Designing a nanobody against ribosomal processing cysteine protease Prp

The starting design is a nanobody (VHH) that sits across a helical stretch of Prp and the loops beside it. All binding outcomes here are predictions drawn from modeled complexes, and neither they nor the structures have been measured.

Target sequence: MIHIMIAVDTDGNLRSLKAEGHSMSAAKGSNIICAAVSAQLRSVVRVLQNGIGLKSLVSADRDGLLELSVETEDGENRWLTGVTDVLLAGLIEIERENPRECSIKLVKIE

Starting nanobody: QVQLQESGGGLVQPGGSLRLSCAASGTDISSNSMGWYRQAPGKERELVASIIGGIVILYAESVEGRFTISRDNVKNTLYLQMNSLKPEDTAMYYCRDRYDGSWGQGTQVTVSS

Structure prediction before any mutation:
Amino acid sequence: MIHIMIAVDTDGNLRSLKAEGHSMSAAKGSNIICAAVSAQLRSVVRVLQNGIGLKSLVSADRDGLLELSVETEDGENRWLTGVTDVLLAGLIEIERENPRECSIKLVKIE
Amino acid sequence: QVQLQESGGGLVQPGGSLRLSCAASGTDISSNSMGWYRQAPGKERELVASIIGGIVILYAESVEGRFTISRDNVKNTLYLQMNSLKPEDTAMYYCRDRYDGSWGQGTQVTVSS
Repeated sequence: MIHIMIAVDTDGNLRSLKAEGHSMSAAKGSNIICAAVSAQLRSVVRVLQNGIGLKSLVSADRDGLLELSVETEDGENRWLTGVTDVLLAGLIEIERENPRECSIKLVKIE
Repeated sequence: QVQLQESGGGLVQPGGSLRLSCAASGTDISSNSMGWYRQAPGKERELVASIIGGIVILYAESVEGRFTISRDNVKNTLYLQMNSLKPEDTAMYYCRDRYDGSWGQGTQVTVSS
């Protein structure tokens, strides 16, 4: 089962993400879900690492743990809002269709 | 220009209900990410509920099960049904077009006995 914790600020914008789970290790049937989650996360990470006005830190290991943090340099960033919305929409739909393979926990930080 | 007008706030007793409305113009709420936010005195504004991309609904944990976001695409109006209201729900409530970044003027909700 893939566990994803997503922390958003009070405006609903991404601040951190932690994704982990043994389902990322090639179980039958779960390979498709792991691939969908991995593709979503890699795209978001790649965009954020090159995002103007953002500071991001990414840590990934071989055990299927991914950690990401992001901060805006100058207040509100509506570009980050768009990225956050795509990420949330994609992952929540995957969880809705595959609740035994993917779990999303959304938390707010101040 | 996106213009948002909230209404439906008021004074209500704990356990009561209110339905907030947000009339929108200059944006198509059926496809945009729309959200309800609130700001209590002395606190930062916080997200309460949103419809992401017009499809995916998200609630703050503090209101899940009590509040329901919805929309009427014909009237281009966003709603927030608030049930089982608590004193901690007292705040100015705003709607927002998350893509444009526009805010409404707000509607006050006061929950007190």

Numbering is sequential along each chain, with no antibody scheme. The binder's CDR1 residue S33 hydrogen-bonds to target D85, while I52, V56 and L58 of CDR2 rest against target D85, L88, A89, I92 and L106. In CDR3, R96 forms a salt bridge with target E76, and R98 forms one with target D85. Framework residues Y37 and L47 hold the target loop at T10 and D11, and E46 pairs with target K108.

Mutations always refer to the binder. Each variant is compared with the parent sequence, meaning the best design up to that point.

1. Y99E+D100G changes CDR3, where Y99 grazes target R78 and D85 and D100 makes a backbone hydrogen bond to target R78. Predicted affinity is higher, and this becomes the parent sequence. G100 keeps that bond, E99 only brushes target R78, and binder L58 gains contact with target I92. The aspartate side chain looks dispensable, though neither mutation can be credited alone.

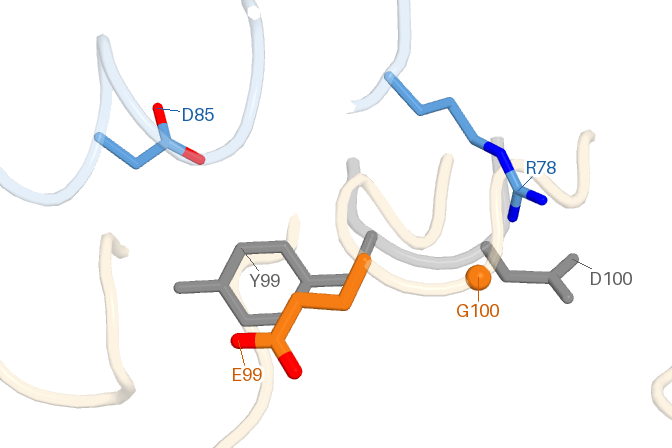
Y99E+D100G near target R78 and D85, with old side chains gray, new ones orange and target residues blue. These views use one predicted model apiece and draw its polar contacts as dashes; the text goes by what most predictions agree on, which may be fewer bonds.

2. R96L+R98S replaces both CDR3 arginines. R96 pairs with target E76, while R98 pairs with target D85, lies against T81 and hydrogen-bonds to the target backbone at D11 and G12. The predicted effect is strongly negative. No reliable binding mode emerges, probably because two positive charges facing an acidic surface are gone.

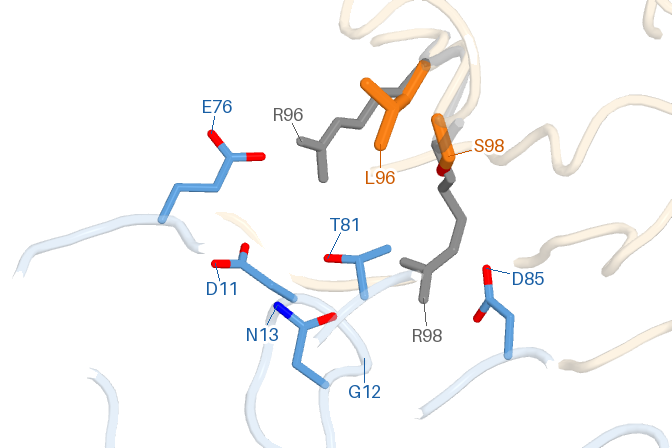
R96L+R98S overlaid on the parent pose, with target D11, E76, T81 and D85.

3. V56K+G101A alters V56, which rests on target A89 and E93, and G101, which skims target R78. The variant scores far below the parent sequence. The model cannot place it with confidence. Lysine may fit poorly against the helix, or CDR3 may need glycine's flexibility at 101.

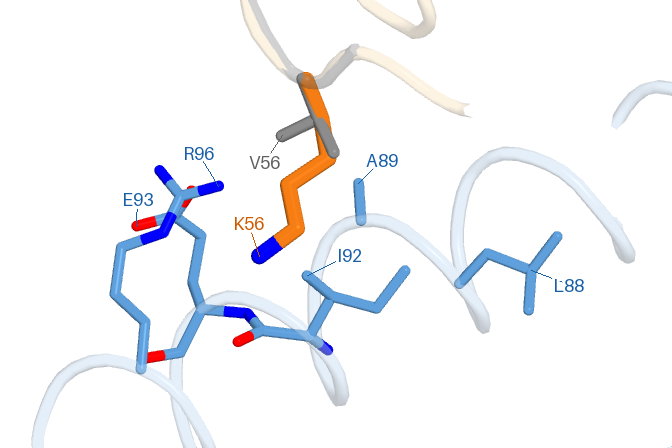
V56K overlaid on the parent pose, near target A89, I92 and E93.

4. L58N+G101F changes a leucine lying on target L88 and I92, along with the glycine near target R78. The pair is predicted to be very harmful, and the pose becomes uncertain. Polar asparagine is a poor match for a hydrophobic patch, and phenylalanine may crowd the loop, so either could be responsible.

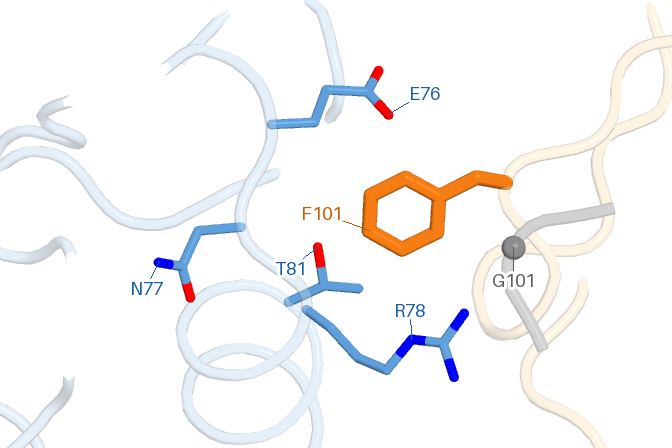
G101F beside target E76, N77, R78 and T81.

5. V56P+E99Y replaces the valine on target A89 and E93 and returns tyrosine to 99, where glutamate hardly reaches target R78. It scores above the parent sequence and takes its place. Y99 now lies against target T81 and D85, hydrogen-bonds to D85 and makes a backbone bond to R78. P56 has no lasting contact, but binder I57 settles onto target L88 and A89 as I52 leaves L88. The original Y99 did much less, so its new role probably depends on G100, P56 or both.

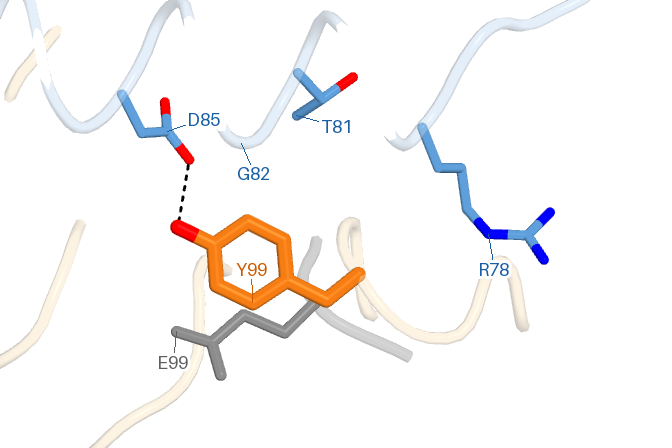
E99Y among target R78, T81, G82 and D85.

6. I57Y+L58H puts rings in place of I57, which covers target L88 and A89, and L58, which touches target G12, L88 and L106. Predicted affinity is much lower. With no dependable pose to inspect, a reasonable guess is that this patch prefers aliphatic side chains to larger, more polar ones.

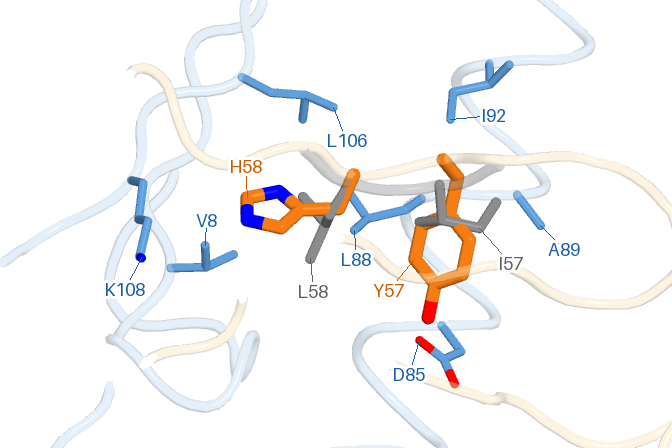
I57Y+L58H overlaid on the parent pose, near target L88, A89, I92 and L106.

7. I52H+G100Q changes I52, which leans on target D85, and G100, now only at the edge of target R78. The predicted effect is negative. H52 makes little contact with target D85, Q100 adds nothing at R78, and binder E44 ends up near target E110. That like-charge approach may contribute, as may the extra bulk.

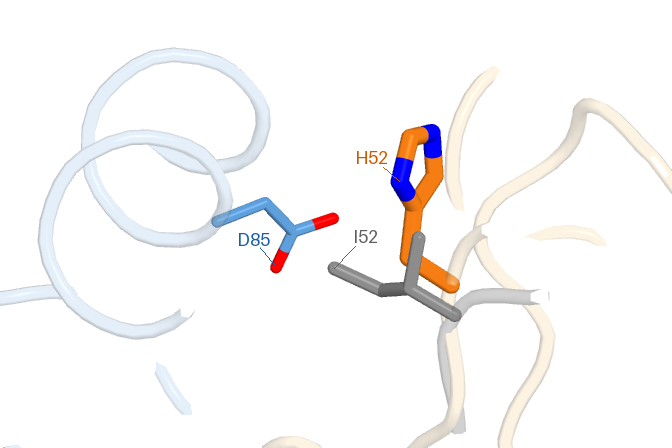
I52H next to target D85.

8. Y99L+G100L replaces the tyrosine on target T81 and D85 and the glycine bordering target R78. This variant scores below the parent sequence. Both leucines make backbone hydrogen bonds to target R78, but the tyrosine's packing and its bond to D85 disappear. Backbone bonds apparently do not make up for the ring and hydroxyl.

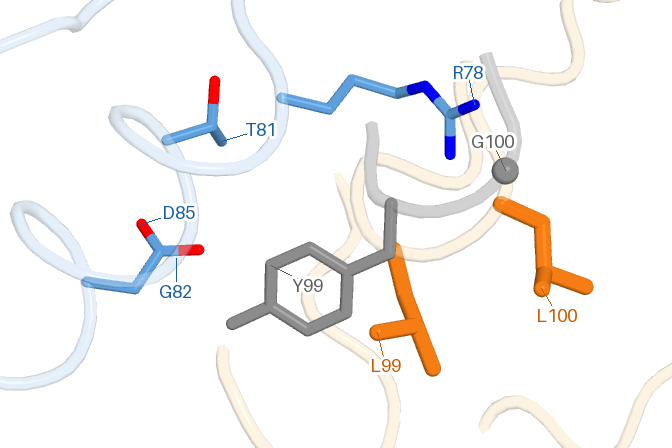
Y99L+G100L with target R78, T81, G82 and D85.

9. S33L+L58N swaps the serine bonded to target D85 and the leucine against target G12, L88 and L106. Predicted affinity drops steeply, and the model finds no convincing arrangement. Each mutation plausibly mismatches its surroundings, with leucine facing a carboxylate and asparagine facing hydrophobic side chains.

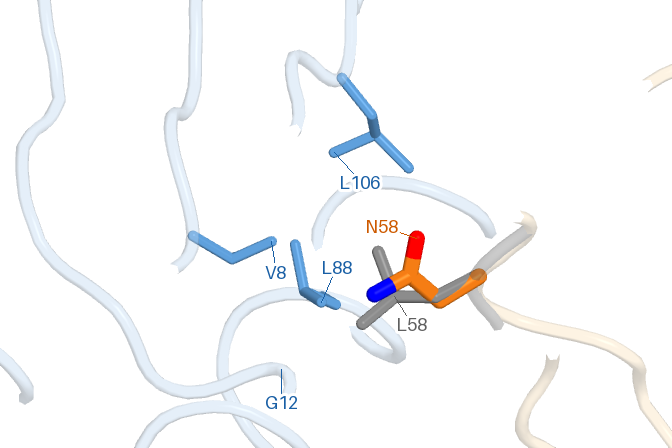
L58N overlaid on the parent pose, with target V8, G12, L88 and L106.

10. R98G+Y99H alters the neighbors that both engage target T81 and D85, with R98 also bonding to the backbone of target D11. The combination is predicted to be severely harmful. The complex is no longer well defined, likely because glycine cannot span the gap from helix to loop and histidine has less reach than tyrosine.

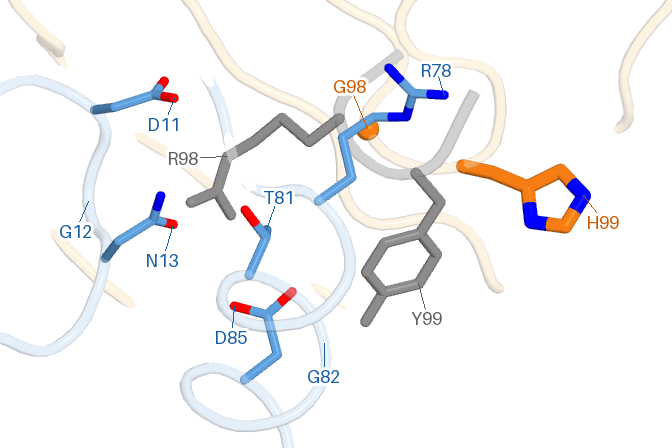
R98G+Y99H overlaid on the parent pose, with target D11, R78, T81 and D85.

11. R96D+G100Y reverses the charge of R96, which now pairs with target D11 and E76, and enlarges the glycine by target R78. Predicted affinity is lower. D96 finds a salt bridge with target R78, which Y100 only skims, while binder Y37 loses its hold on target D11. The new ion pair seems a poor trade for the old network.

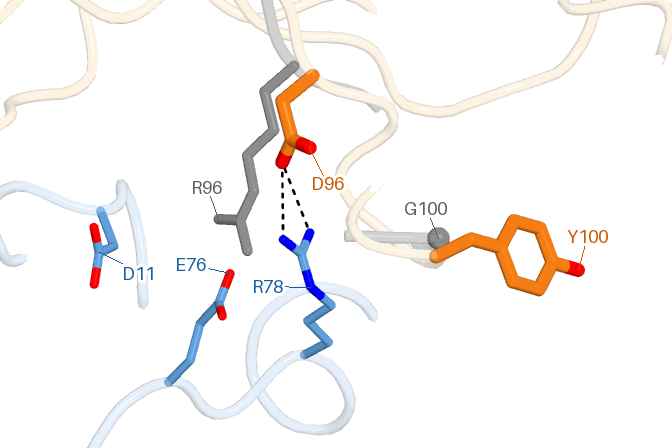
R96D+G100Y near target D11, E76 and R78.

12. S33T+G101Q adds a methyl group to the serine bonded to target D85 and a side chain to the glycine near target E76 and R78. The result falls far below the parent sequence in predicted affinity. T33 loses the hydrogen bond, Q101 only grazes target R78, and binder Y37 and I52 part from target D11 and D85, respectively. Added bulk at either site may shift the whole binder.

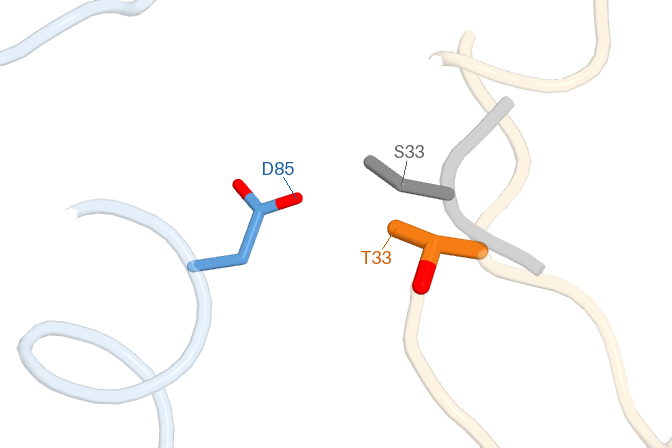
S33T beside target D85.

13. I52A+I57L changes the CDR2 isoleucines, I52 against target D85 and I57 against target L88 and A89. The pair is predicted to be helpful and is carried forward as the parent sequence. A52 scarcely meets target D85, but L57 now covers it along with L88 and A89. Shrinking 52 may make room for the leucine, although the two are not tested separately.

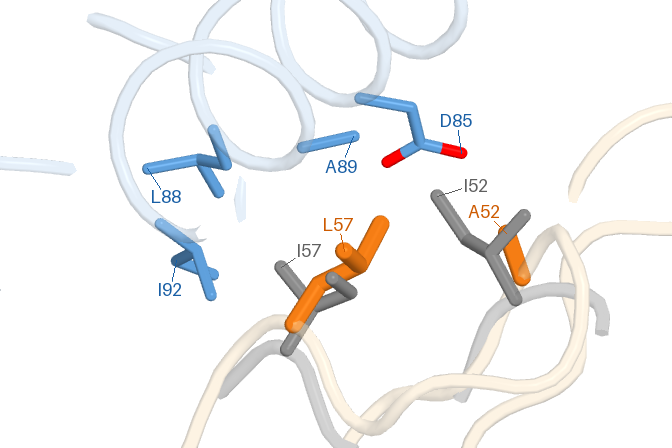
I52A+I57L with target D85, L88, A89 and I92.

14. R96K+Y99H makes conservative changes to the arginine between target D11 and E76 and the tyrosine on target T81 and D85. The predicted effect is sharply negative. K96 pairs only with target E76, H99 keeps only the backbone bond to target R78, and binder Y37 loses a hydrogen bond to target D11. Similar charge or ring character is seemingly not enough without the same reach and geometry.

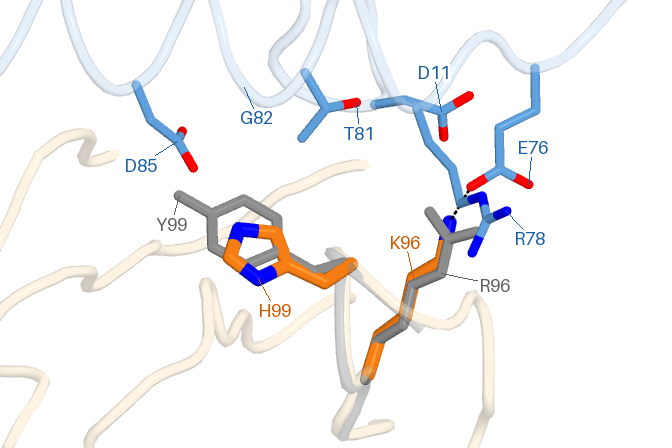
R96K+Y99H with target D11, E76, R78, T81 and D85.

15. R98I+G100D replaces the arginine linking target D11, T81 and D85 and restores aspartate near target R78. It scores far below the parent sequence and yields no trustworthy pose. Since the starting design binds in the model with D100, losing the arginine is the likelier cause.

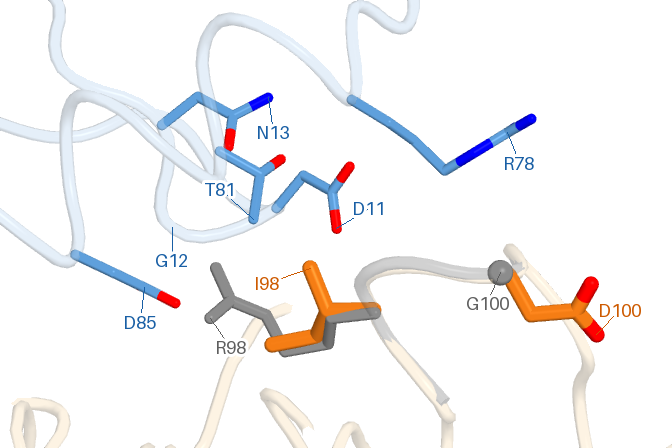
R98I+G100D overlaid on the parent pose, with target D11, R78, T81 and D85.

16. R96L+G100D combines that same aspartate with replacement of the arginine paired to target D11 and E76. This is predicted to be harmful. L96 makes no consistent contact, D100 forms a backbone bond to target R78, and binder E44 approaches the like-charged target E110. The lost salt bridges probably explain the decline. A pose survives here, unlike in variant 15, suggesting that R98 matters more than R96.

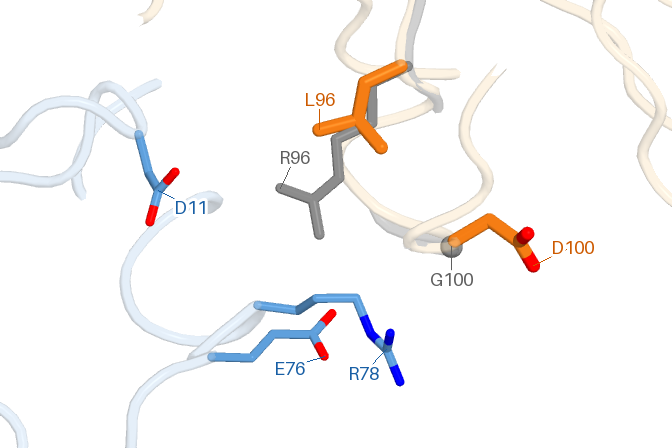
R96L+G100D near target D11, E76 and R78.

17. L58D+R96Y changes the leucine on target G12 and L88 and the arginine at target D11 and E76. Predicted affinity is far lower, and the binder's position is unresolved. A charge on the hydrophobic patch and a neutral ring at the acidic site are both plausible causes.

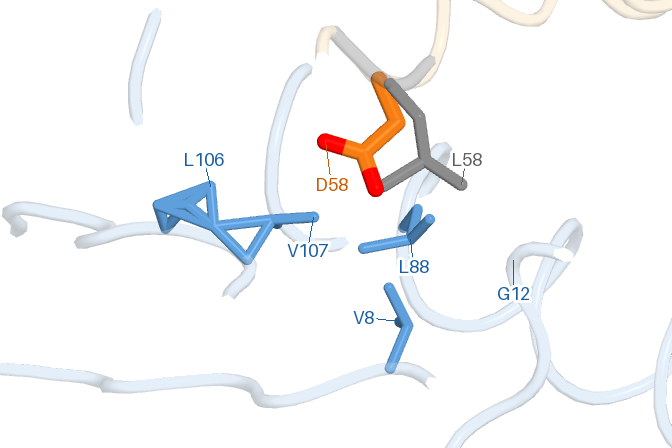
L58D overlaid on the parent pose, near target V8, G12, L88 and L106.

18. L58G+Y99R removes the side chain touching target G12 and L88 and replaces the tyrosine on target T81 and D85. The variant scores far below the parent sequence. No clear binding mode appears, so any attraction of arginine to target D85 presumably fails to offset the lost packing.

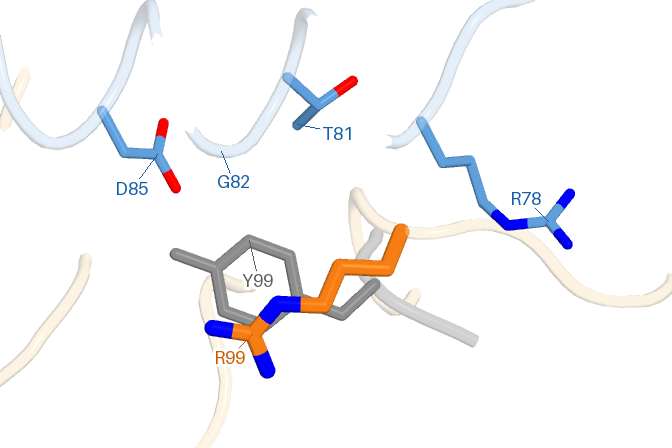
Y99R overlaid on the parent pose, with target R78, T81, G82 and D85.

19. R98K+G100N exchanges the arginine at target D11, T81 and D85 for lysine, and the glycine near target R78 for asparagine. The predicted effect is heavily negative, with no credible pose. Lysine keeps the charge but may be unable to bond to loop and helix at once, though N100 could share the blame.

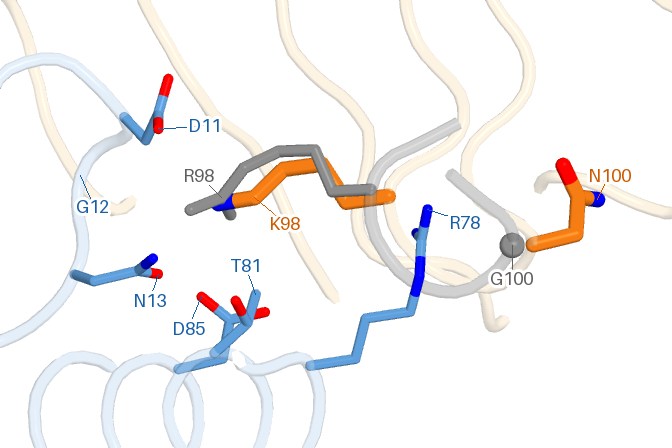
R98K+G100N with target D11, R78, T81 and D85.

The best design is variant 13, which differs from the start by I52A+V56P+I57L+D100G. Its predicted affinity is far higher than the starting design's, and the modeled interface is moderately confident.

Final nanobody: QVQLQESGGGLVQPGGSLRLSCAASGTDISSNSMGWYRQAPGKERELVASIAGGIPLLYAESVEGRFTISRDNVKNTLYLQMNSLKPEDTAMYYCRDRYGGSWGQGTQVTVSS

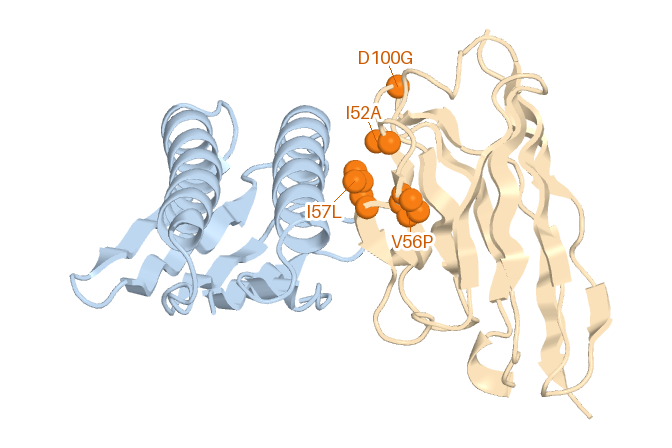
The final complex, with the target pale blue, the binder pale orange and side chains that differ from the start as orange spheres.

The predictions favor a binder that surrounds target D85 with a small hydrogen-bonding serine at 33, an arginine at 98 and a tyrosine at 99. A second arginine at 96 suits target D11 and E76, while framework Y37, E44 and L47 hold the target loop at T10 and D11. The hydrophobic patch around target L88 and A89 favors aliphatic side chains, here I55, L57 and L58, accompanied by alanine at 52 and proline at 56. Glycine is favored at 100 and 101.

The predictions argue against replacing either arginine, even with lysine, putting polar residues or glycine at 58, giving up Y99 once it is seated, and adding bulk at 33, 100 or 101. Every variant carries paired mutations, so these preferences for single positions remain inferences.